# Side-chain recognition between a minibinder and a HicB-like antitoxin

The target is a protein containing a HicB-like antitoxin domain, of the kind found in toxin-antitoxin systems.

Target sequence: MKFAPKGKGSGVKSHIFKVVIEEDRFEDGRKAYHASCPALWGCHTWGHTAEEALANIQEAVELYVEDLRAAGEPIPVDPDRGAVEWPSPSVAINV

Starting 63-residue minibinder: PISLRFLLRIYRILKKNPLSESEKKDLEEIRKKIEEAKASGGDQELAEEILQDYKELMEKMAQ

Predicted complex (target, then binder):
């Protein structure tokens, strides 16, 4: 699964991040969905549905990248972990 | 070097999750170690310990 990145206007670069969503279990035994972003260390979220986990990881990736930029740190580009950069704005969809 | 900003970034992400009571306690202990690292001027050995604690917590959450 891949998500639309931080492109916010014409002429900016897009950063695209692979995310992985897997079934899991909460401690109480209810079904959970674990989402992670391999290129961003510590970027893990859980949800009660796949849709919730997807929404949570989208928010987490946005916050992670926002903090990297505010700190002046590079946004990871690591094709082996599914982090790529495009020279223009882009849209990603899940099908 | 591991920055306090980085350690707090991970805290904010993990805290938003539906955590068990045991996981909440583990995360709170990590938060306390981050405050200790801040008070001691950014002790890198403590910061590496915090990263290991995060790794263990995330492995626990994934089970």
């Amino acid at each position: 699964m891949k998500f639309a990145p931080k492109g916010k206007g014409s002429g900016v670069k897009s950063h695209i991040f692979k995310v992985v969503i897997e079934e899991d279990r909460f401690e109480d035994g209810r079904k959970a969905y674990h989402a992670s972003c391999p290129a961003l260390w510590g970027c893990h979220t859980w949800g009660h549905t796949a849709e919730e986990a997807l929404a949570n990881i989208q928010e987490a990736v946005e916050l992670y990248v926002e903090d990297l930029r505010a700190a002046g740190e590079p946004i990871p580009v690591d094709p082996d972990r599914g982090a790529v950069e495009w020279p223009s704005p882009s849209v990603a969809i899940n099908v | 070097p591991i920055s306090l900003r980085f350690l707090l970034r991970i805290y904010r992400i993990l805290k938003k999750n539906p955590l068990s009571e045991s996981e909440k306690k583990d995360l709170e202990e990590i938060r306390k170690k981050i405050e200790e690292a801040k008070a001691s001027g950014g002790d890198q050995e403590l910061a590496e310990e915090i990263l290991q604690d995060y790794k263990e917590l995330m492995e626990k959450m994934a089970q």

The target's site combines a helical face (A60, L63, Y64, D67), a loop bearing W41 and G42, and strands carrying F26, H34, H44 and W46. The binder meets it with helices 1 and 3 and the loop after helix 1. All structures and binding effects here are predicted, not measured.

Each candidate makes substitutions in the current lead, the best binder so far, beginning with the starting design.

## R to K at position 12, N to K at position 17

Binder R12 forms a salt bridge with target D67, while binder N17 hydrogen-bonds to the target backbone at H44 and W46. The two lysines are predicted to reduce affinity relative to the current lead. No reliable pose emerges; losing the asparagine's hydrogen bonds is one possible cause.

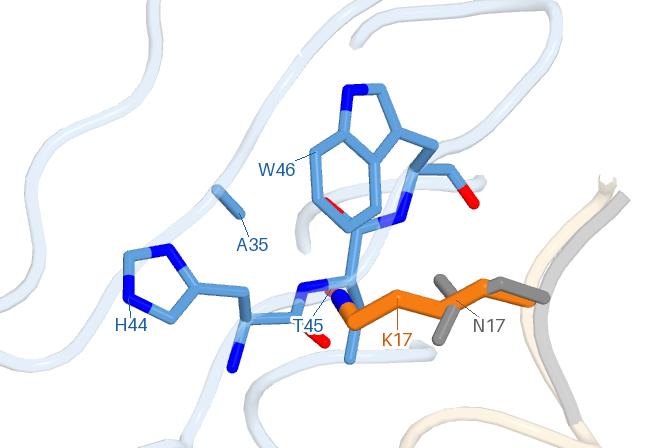
N to K at position 17, overlaid on the earlier pose, with the old side chain gray, the new one orange and target H44, T45 and W46 blue. In every panel, a dashed line is a polar contact in that particular model; the text follows the consensus of the predictions, so the two can differ.

## F to Y at position 6, N to R at position 17

Binder F6 rests against target W41, and binder N17 lies along target H44 to W46. Introducing tyrosine and arginine decreases predicted affinity. The binding geometry is uncertain, so the cost could lie with the added hydroxyl or the long, charged side chain.

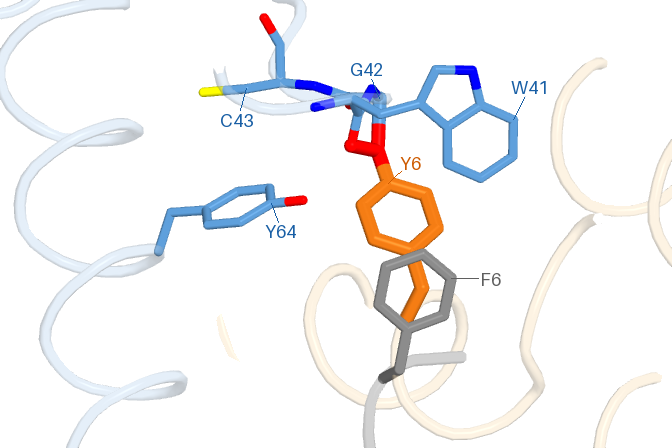
F to Y at position 6, beside target W41 and Y64.

## K to P at position 16

Binder K16 makes a salt bridge with target E59. If proline is tested here, it should come out behind the current lead. The candidate cannot be placed confidently. Proline removes the charge and restricts the backbone, which may not suit the loop in this sequence.

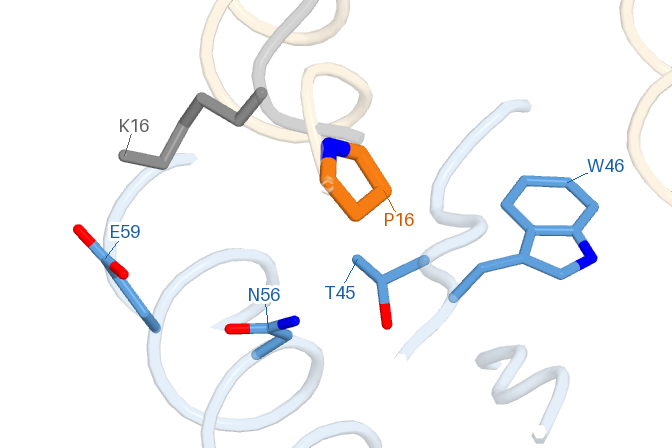
K to P at position 16, overlaid on the earlier pose near target N56 and E59.

## F to W at position 6, K to R at position 55

Binder F6 contacts target W41, which binder K55 only grazes. Tryptophan and arginine together are predicted to reduce affinity. Without a dependable pose, crowding around target W41 is only a conjecture.

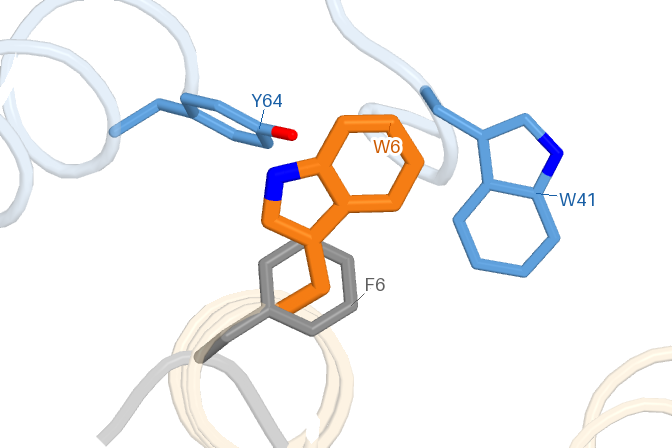
F to W at position 6, with target W41 and Y64.

## K to L at position 16, S to Y at position 20

Binder K16 pairs with target E59, and binder S20 hydrogen-bonds to target E27. Introducing leucine and tyrosine increases predicted affinity, and both are carried forward.

The leucine lies against target E59, A60 and L63. The tyrosine contacts target F26 and E27 and hydrogen-bonds to the F26 backbone, while binder P18 leaves F26. Added nonpolar contact probably outweighs the lost polar pairings, though neither substitution is tested alone.

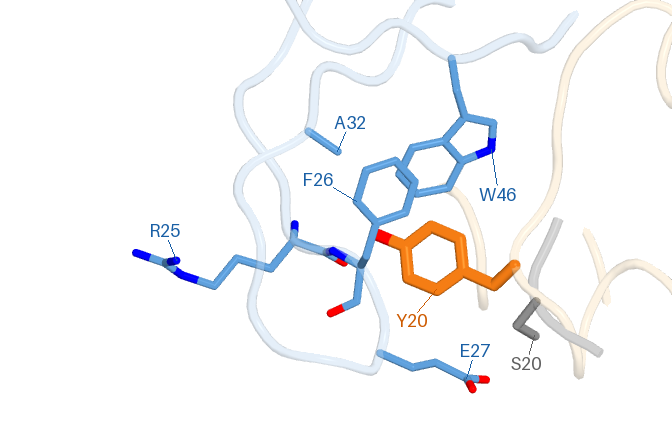
S to Y at position 20, beside target F26 and E27.

## L to N at position 19, Y to H at position 54

Binder L19 has no steady partner on the target, whereas binder Y54 leans on target W41. With asparagine and histidine, the candidate should fall far behind the current lead. Its pose is unresolved, but a smaller, more polar ring may cover the tryptophan poorly.

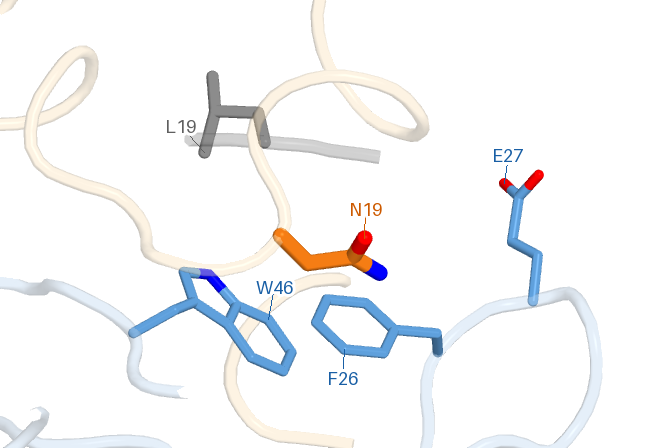
L to N at position 19, overlaid on the earlier pose near target F26 and W46.

## R to V at position 9, Y to W at position 54

Binder R9 lies across target Y64 and L68 and forms salt bridges with D67 and E73; binder Y54 meets target W41. Valine and tryptophan are predicted to reduce affinity sharply. No convincing complex results. Valine has neither arginine's reach nor its charge, although the bulkier ring may also contribute.

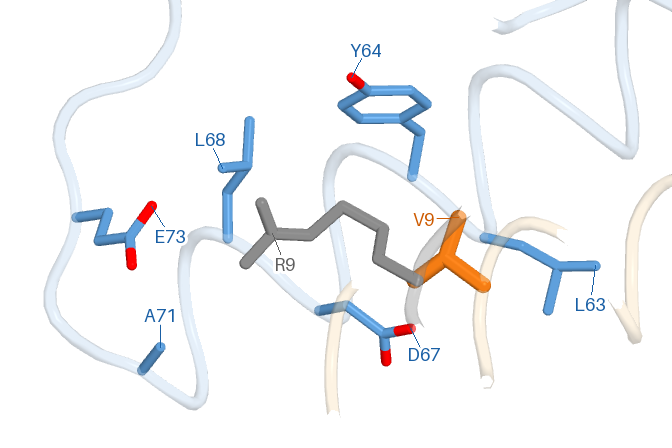
R to V at position 9, with target Y64, D67 and E73.

## F to K at position 6, Y to F at position 20

Binder F6 touches target W41, and binder Y20 hydrogen-bonds to the backbone of target F26. Introducing lysine and phenylalanine decreases computed affinity. The new contacts are uncertain, but losing either the ring at position 6 or the hydroxyl at position 20 could explain it.

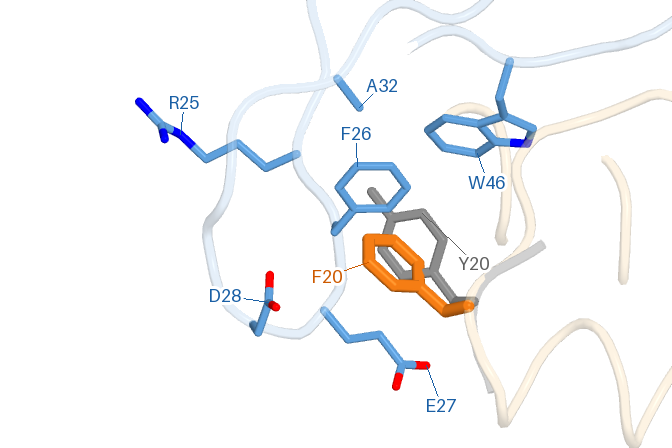
Y to F at position 20, overlaid on the earlier pose near target F26 and E27.

## I to E at position 10, L to F at position 16

Binder I10 sits among target W41, G42 and Y64, and binder L16 against target E59, A60 and L63. If tested, glutamate and phenylalanine should trail the current lead by a wide margin. No trustworthy pose is found. Burying a carboxylate among aromatic rings is a plausible penalty, inseparable here from the phenylalanine's effect.

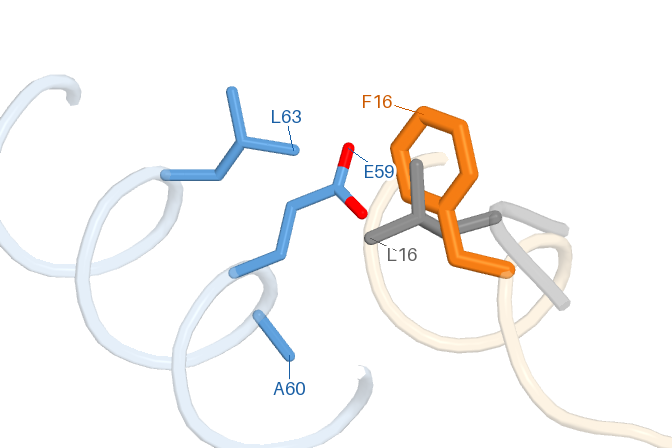
L to F at position 16, overlaid on the earlier pose near target E59, A60 and L63.

## Y to F at position 54

Binder Y54 rests on target W41. Phenylalanine is predicted to enhance affinity, and this candidate becomes the current lead.

The ring keeps its partner while loop contacts shift: binder L14 gains target H44, binder L19 gains target F26 and W46, and binder N17 loses target T45. This single substitution isolates the hydroxyl's removal, suggesting that the position prefers a wholly nonpolar ring.

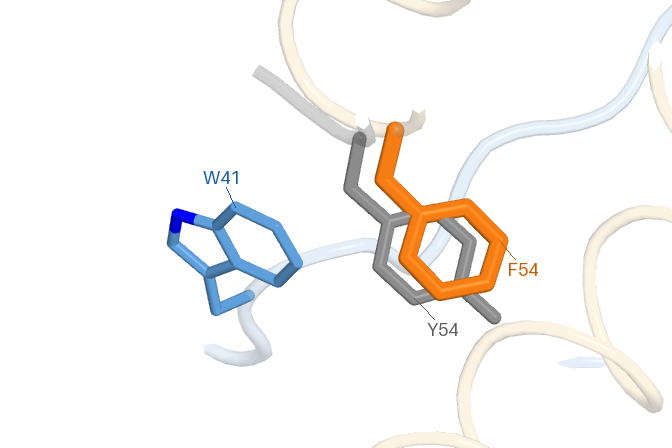
Y to F at position 54, beside target W41.

## M to L at position 58, M to I at position 61

Binder M58 spans target W41, G42 and H44, and binder M61 touches target W46. Introducing leucine and isoleucine greatly decreases predicted affinity.

The leucine retains only H44, while the isoleucine keeps W46. Binder N17 gains hydrogen bonds to the target backbone, but binder I10, I13 and L14 lose target Y64, C43 and H44, respectively. The altered shapes may loosen packing well beyond helix 3.

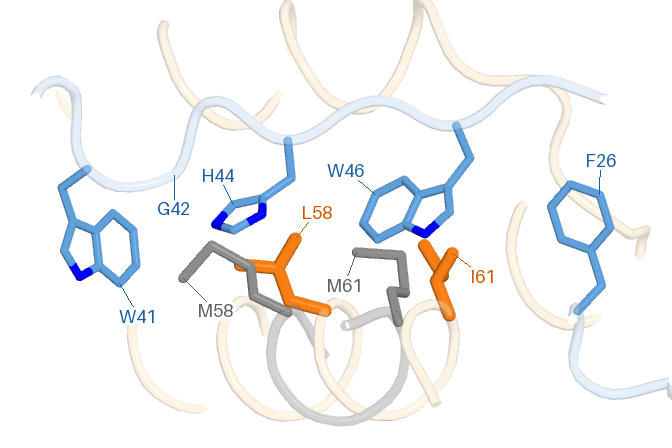
M to L at position 58 and M to I at position 61, with target W41, H44 and W46.

## I to T at position 13, M to K at position 58

Binder I13 nestles among target C43, A60, L63 and Y64, while binder M58 covers target W41, G42 and H44. Threonine and lysine should leave the candidate far behind the current lead. Its placement is unreliable; both substitutions probably bring polarity where hydrophobic packing is needed.

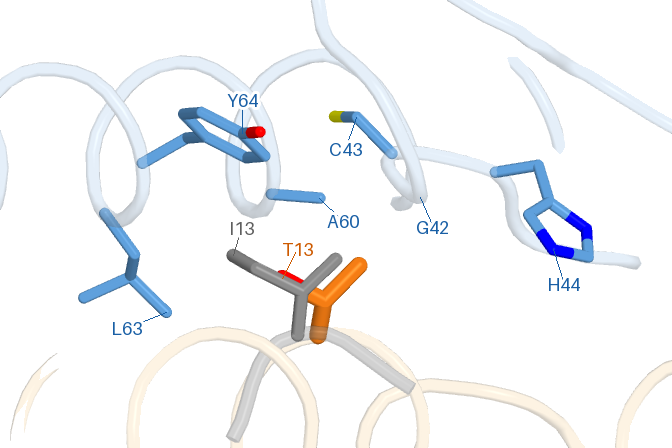
I to T at position 13, with target C43, A60, L63 and Y64.

## R to P at position 12, L to E at position 19

Binder R12 now only brushes target D67, and binder L19 contacts target F26, W46 and H48. Proline and glutamate are predicted to reduce affinity severely. No clear pose remains. Proline may disrupt helix 1, and glutamate may suit the aromatic patch poorly.

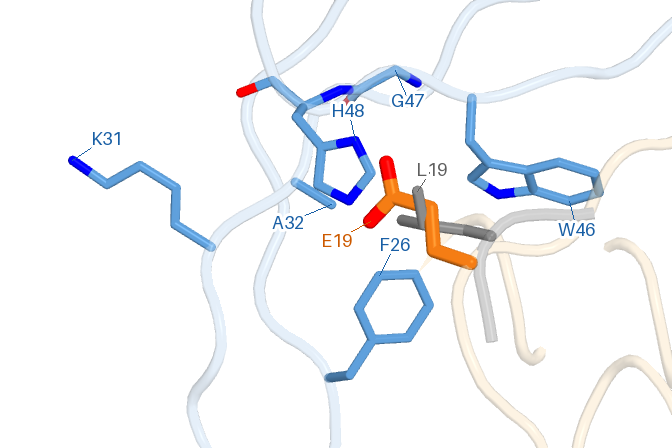
L to E at position 19, overlaid on the earlier pose near target F26, W46 and H48.

## L to P at position 16, M to I at position 58

Binder L16 contacts target E59, A60 and L63, and binder M58 contacts target W41, G42 and H44. Introducing proline and isoleucine increases predicted affinity, and both are kept.

The isoleucine holds target W41 and H44, while the proline merely skims target W46. Binder K15 gains a backbone-to-backbone hydrogen bond with target H44 and contact with T45; binder N17 replaces L19 against target W46. A rearranged loop may underlie the gain. Since proline alone is unfavorable in the starting design, either its effect depends on context or the isoleucine compensates.

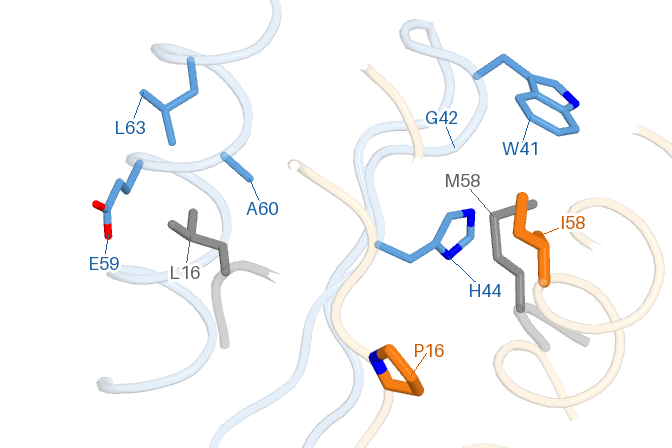
L to P at position 16 and M to I at position 58, with target W41, H44, E59 and L63.

## L to Y at position 14, A to T at position 62

Binder L14 meets target H44, and binder A62 scarcely reaches target H34. If tested, tyrosine and threonine should come out far behind the current lead.

Both reach target W46, and the threonine also settles against H34. However, binder K15 moves its backbone bond from target H44 to W46, and binder P18 loses W46. The added bulk apparently displaces the loop.

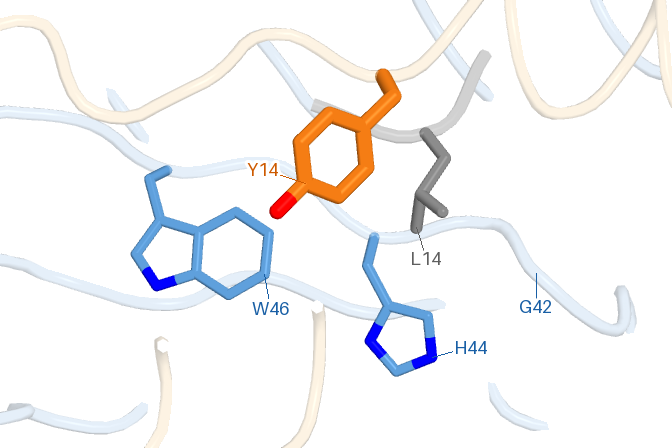
L to Y at position 14, beside target H44 and W46.

## P to K at position 16, M to I at position 61

Binder P16 grazes target W46, and binder M61 lies against target H34 and H44. Lysine and isoleucine are predicted to reduce affinity.

The lysine restores the salt bridge to target E59, but the isoleucine makes only glancing contact, and binder K15 loses its backbone bond to target H44. The recovered charge pair seems insufficient to offset these losses.

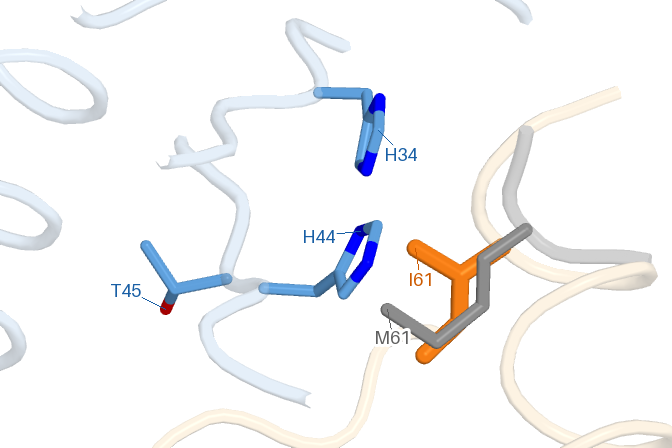
M to I at position 61, with target H34 and H44.

## R to K at position 12, F to L at position 54

Binder R12 now pairs with target E66, and binder F54 covers target W41. Introducing lysine and leucine greatly decreases modelled affinity. The lysine finds no steady partner, the leucine hardly reaches W41, and the backbone bond between binder K15 and target H44 disappears. Both replacements may simply be too short.

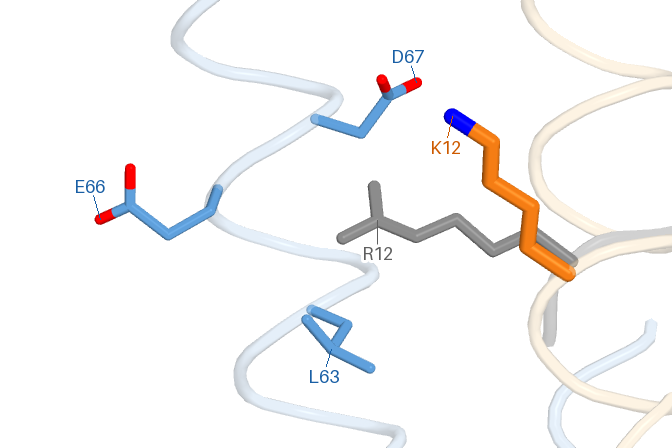
R to K at position 12, near target E66 and D67.

## K to R at position 15, L to M at position 19

Binder K15 bonds to target H44 through the backbone and touches T45; binder L19 contacts target F26. Arginine and methionine should come out ahead of the current lead, and both are retained.

The arginine preserves the lysine's contacts, while the methionine reaches target R30 as well as F26. That extension may help, but the contacts do not reveal what arginine contributes.

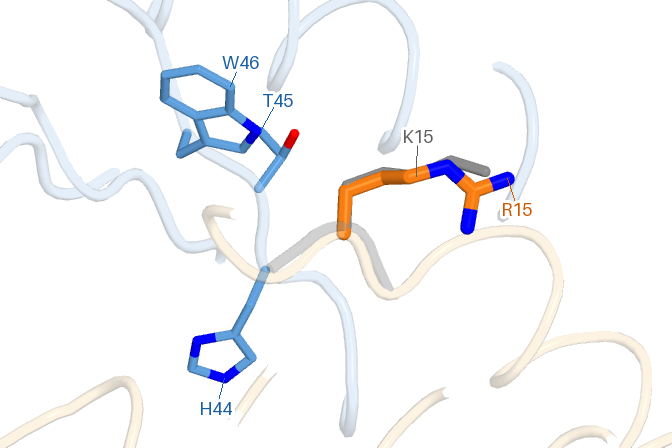
K to R at position 15, beside target H44, T45 and W46.

## R to E at position 15, L to W at position 51

Binder R15 lies along target H44 and T45, and binder L51 touches target W41. Glutamate and tryptophan are predicted to reduce affinity greatly. With no credible pose, charge reversal and crowding both remain possible causes.

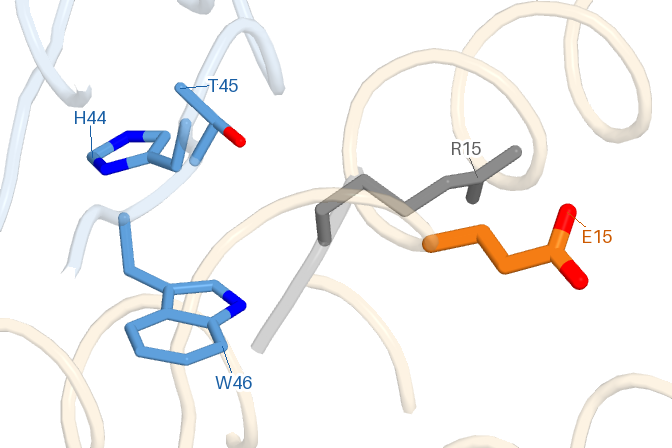
R to E at position 15, overlaid on the earlier pose near target H44, T45 and W46.

## The resulting design and what the target favors

The best design overall: PISLRFLLRIYRILRPNPMYESEKKDLEEIRKKIEEAKASGGDQELAEEILQDFKELIEKMAQ

It carries R15, P16, M19, Y20, F54 and I58. Its interface is confidently modelled, and it is predicted to bind far better than the starting design.

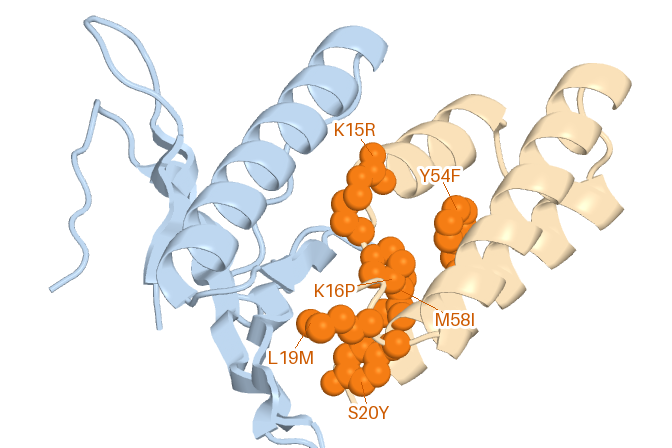
The final complex, with the target pale blue, the binder pale orange and side chains that differ from the start as orange spheres.

The predictions favor a nonpolar collar around target W41, built from binder F6, I10, L51, F54 and I58. The clearest preference is for phenylalanine over tyrosine at position 54. Against the target's helix, they favor a hydrophobic residue at binder position 13 and arginine at positions 5 and 9, facing the acidic patch of target D67 and E73.

Along the strands, they favor a backbone hydrogen bond from binder position 15 to target H44, methionine and tyrosine at positions 19 and 20 against target F26, and a flexible methionine at position 61. Judging from paired substitutions, they disfavor polar or charged residues at binder positions 10, 13, 19 and 58, extra bulk at 6, 14 and 51, and proline within helix 1.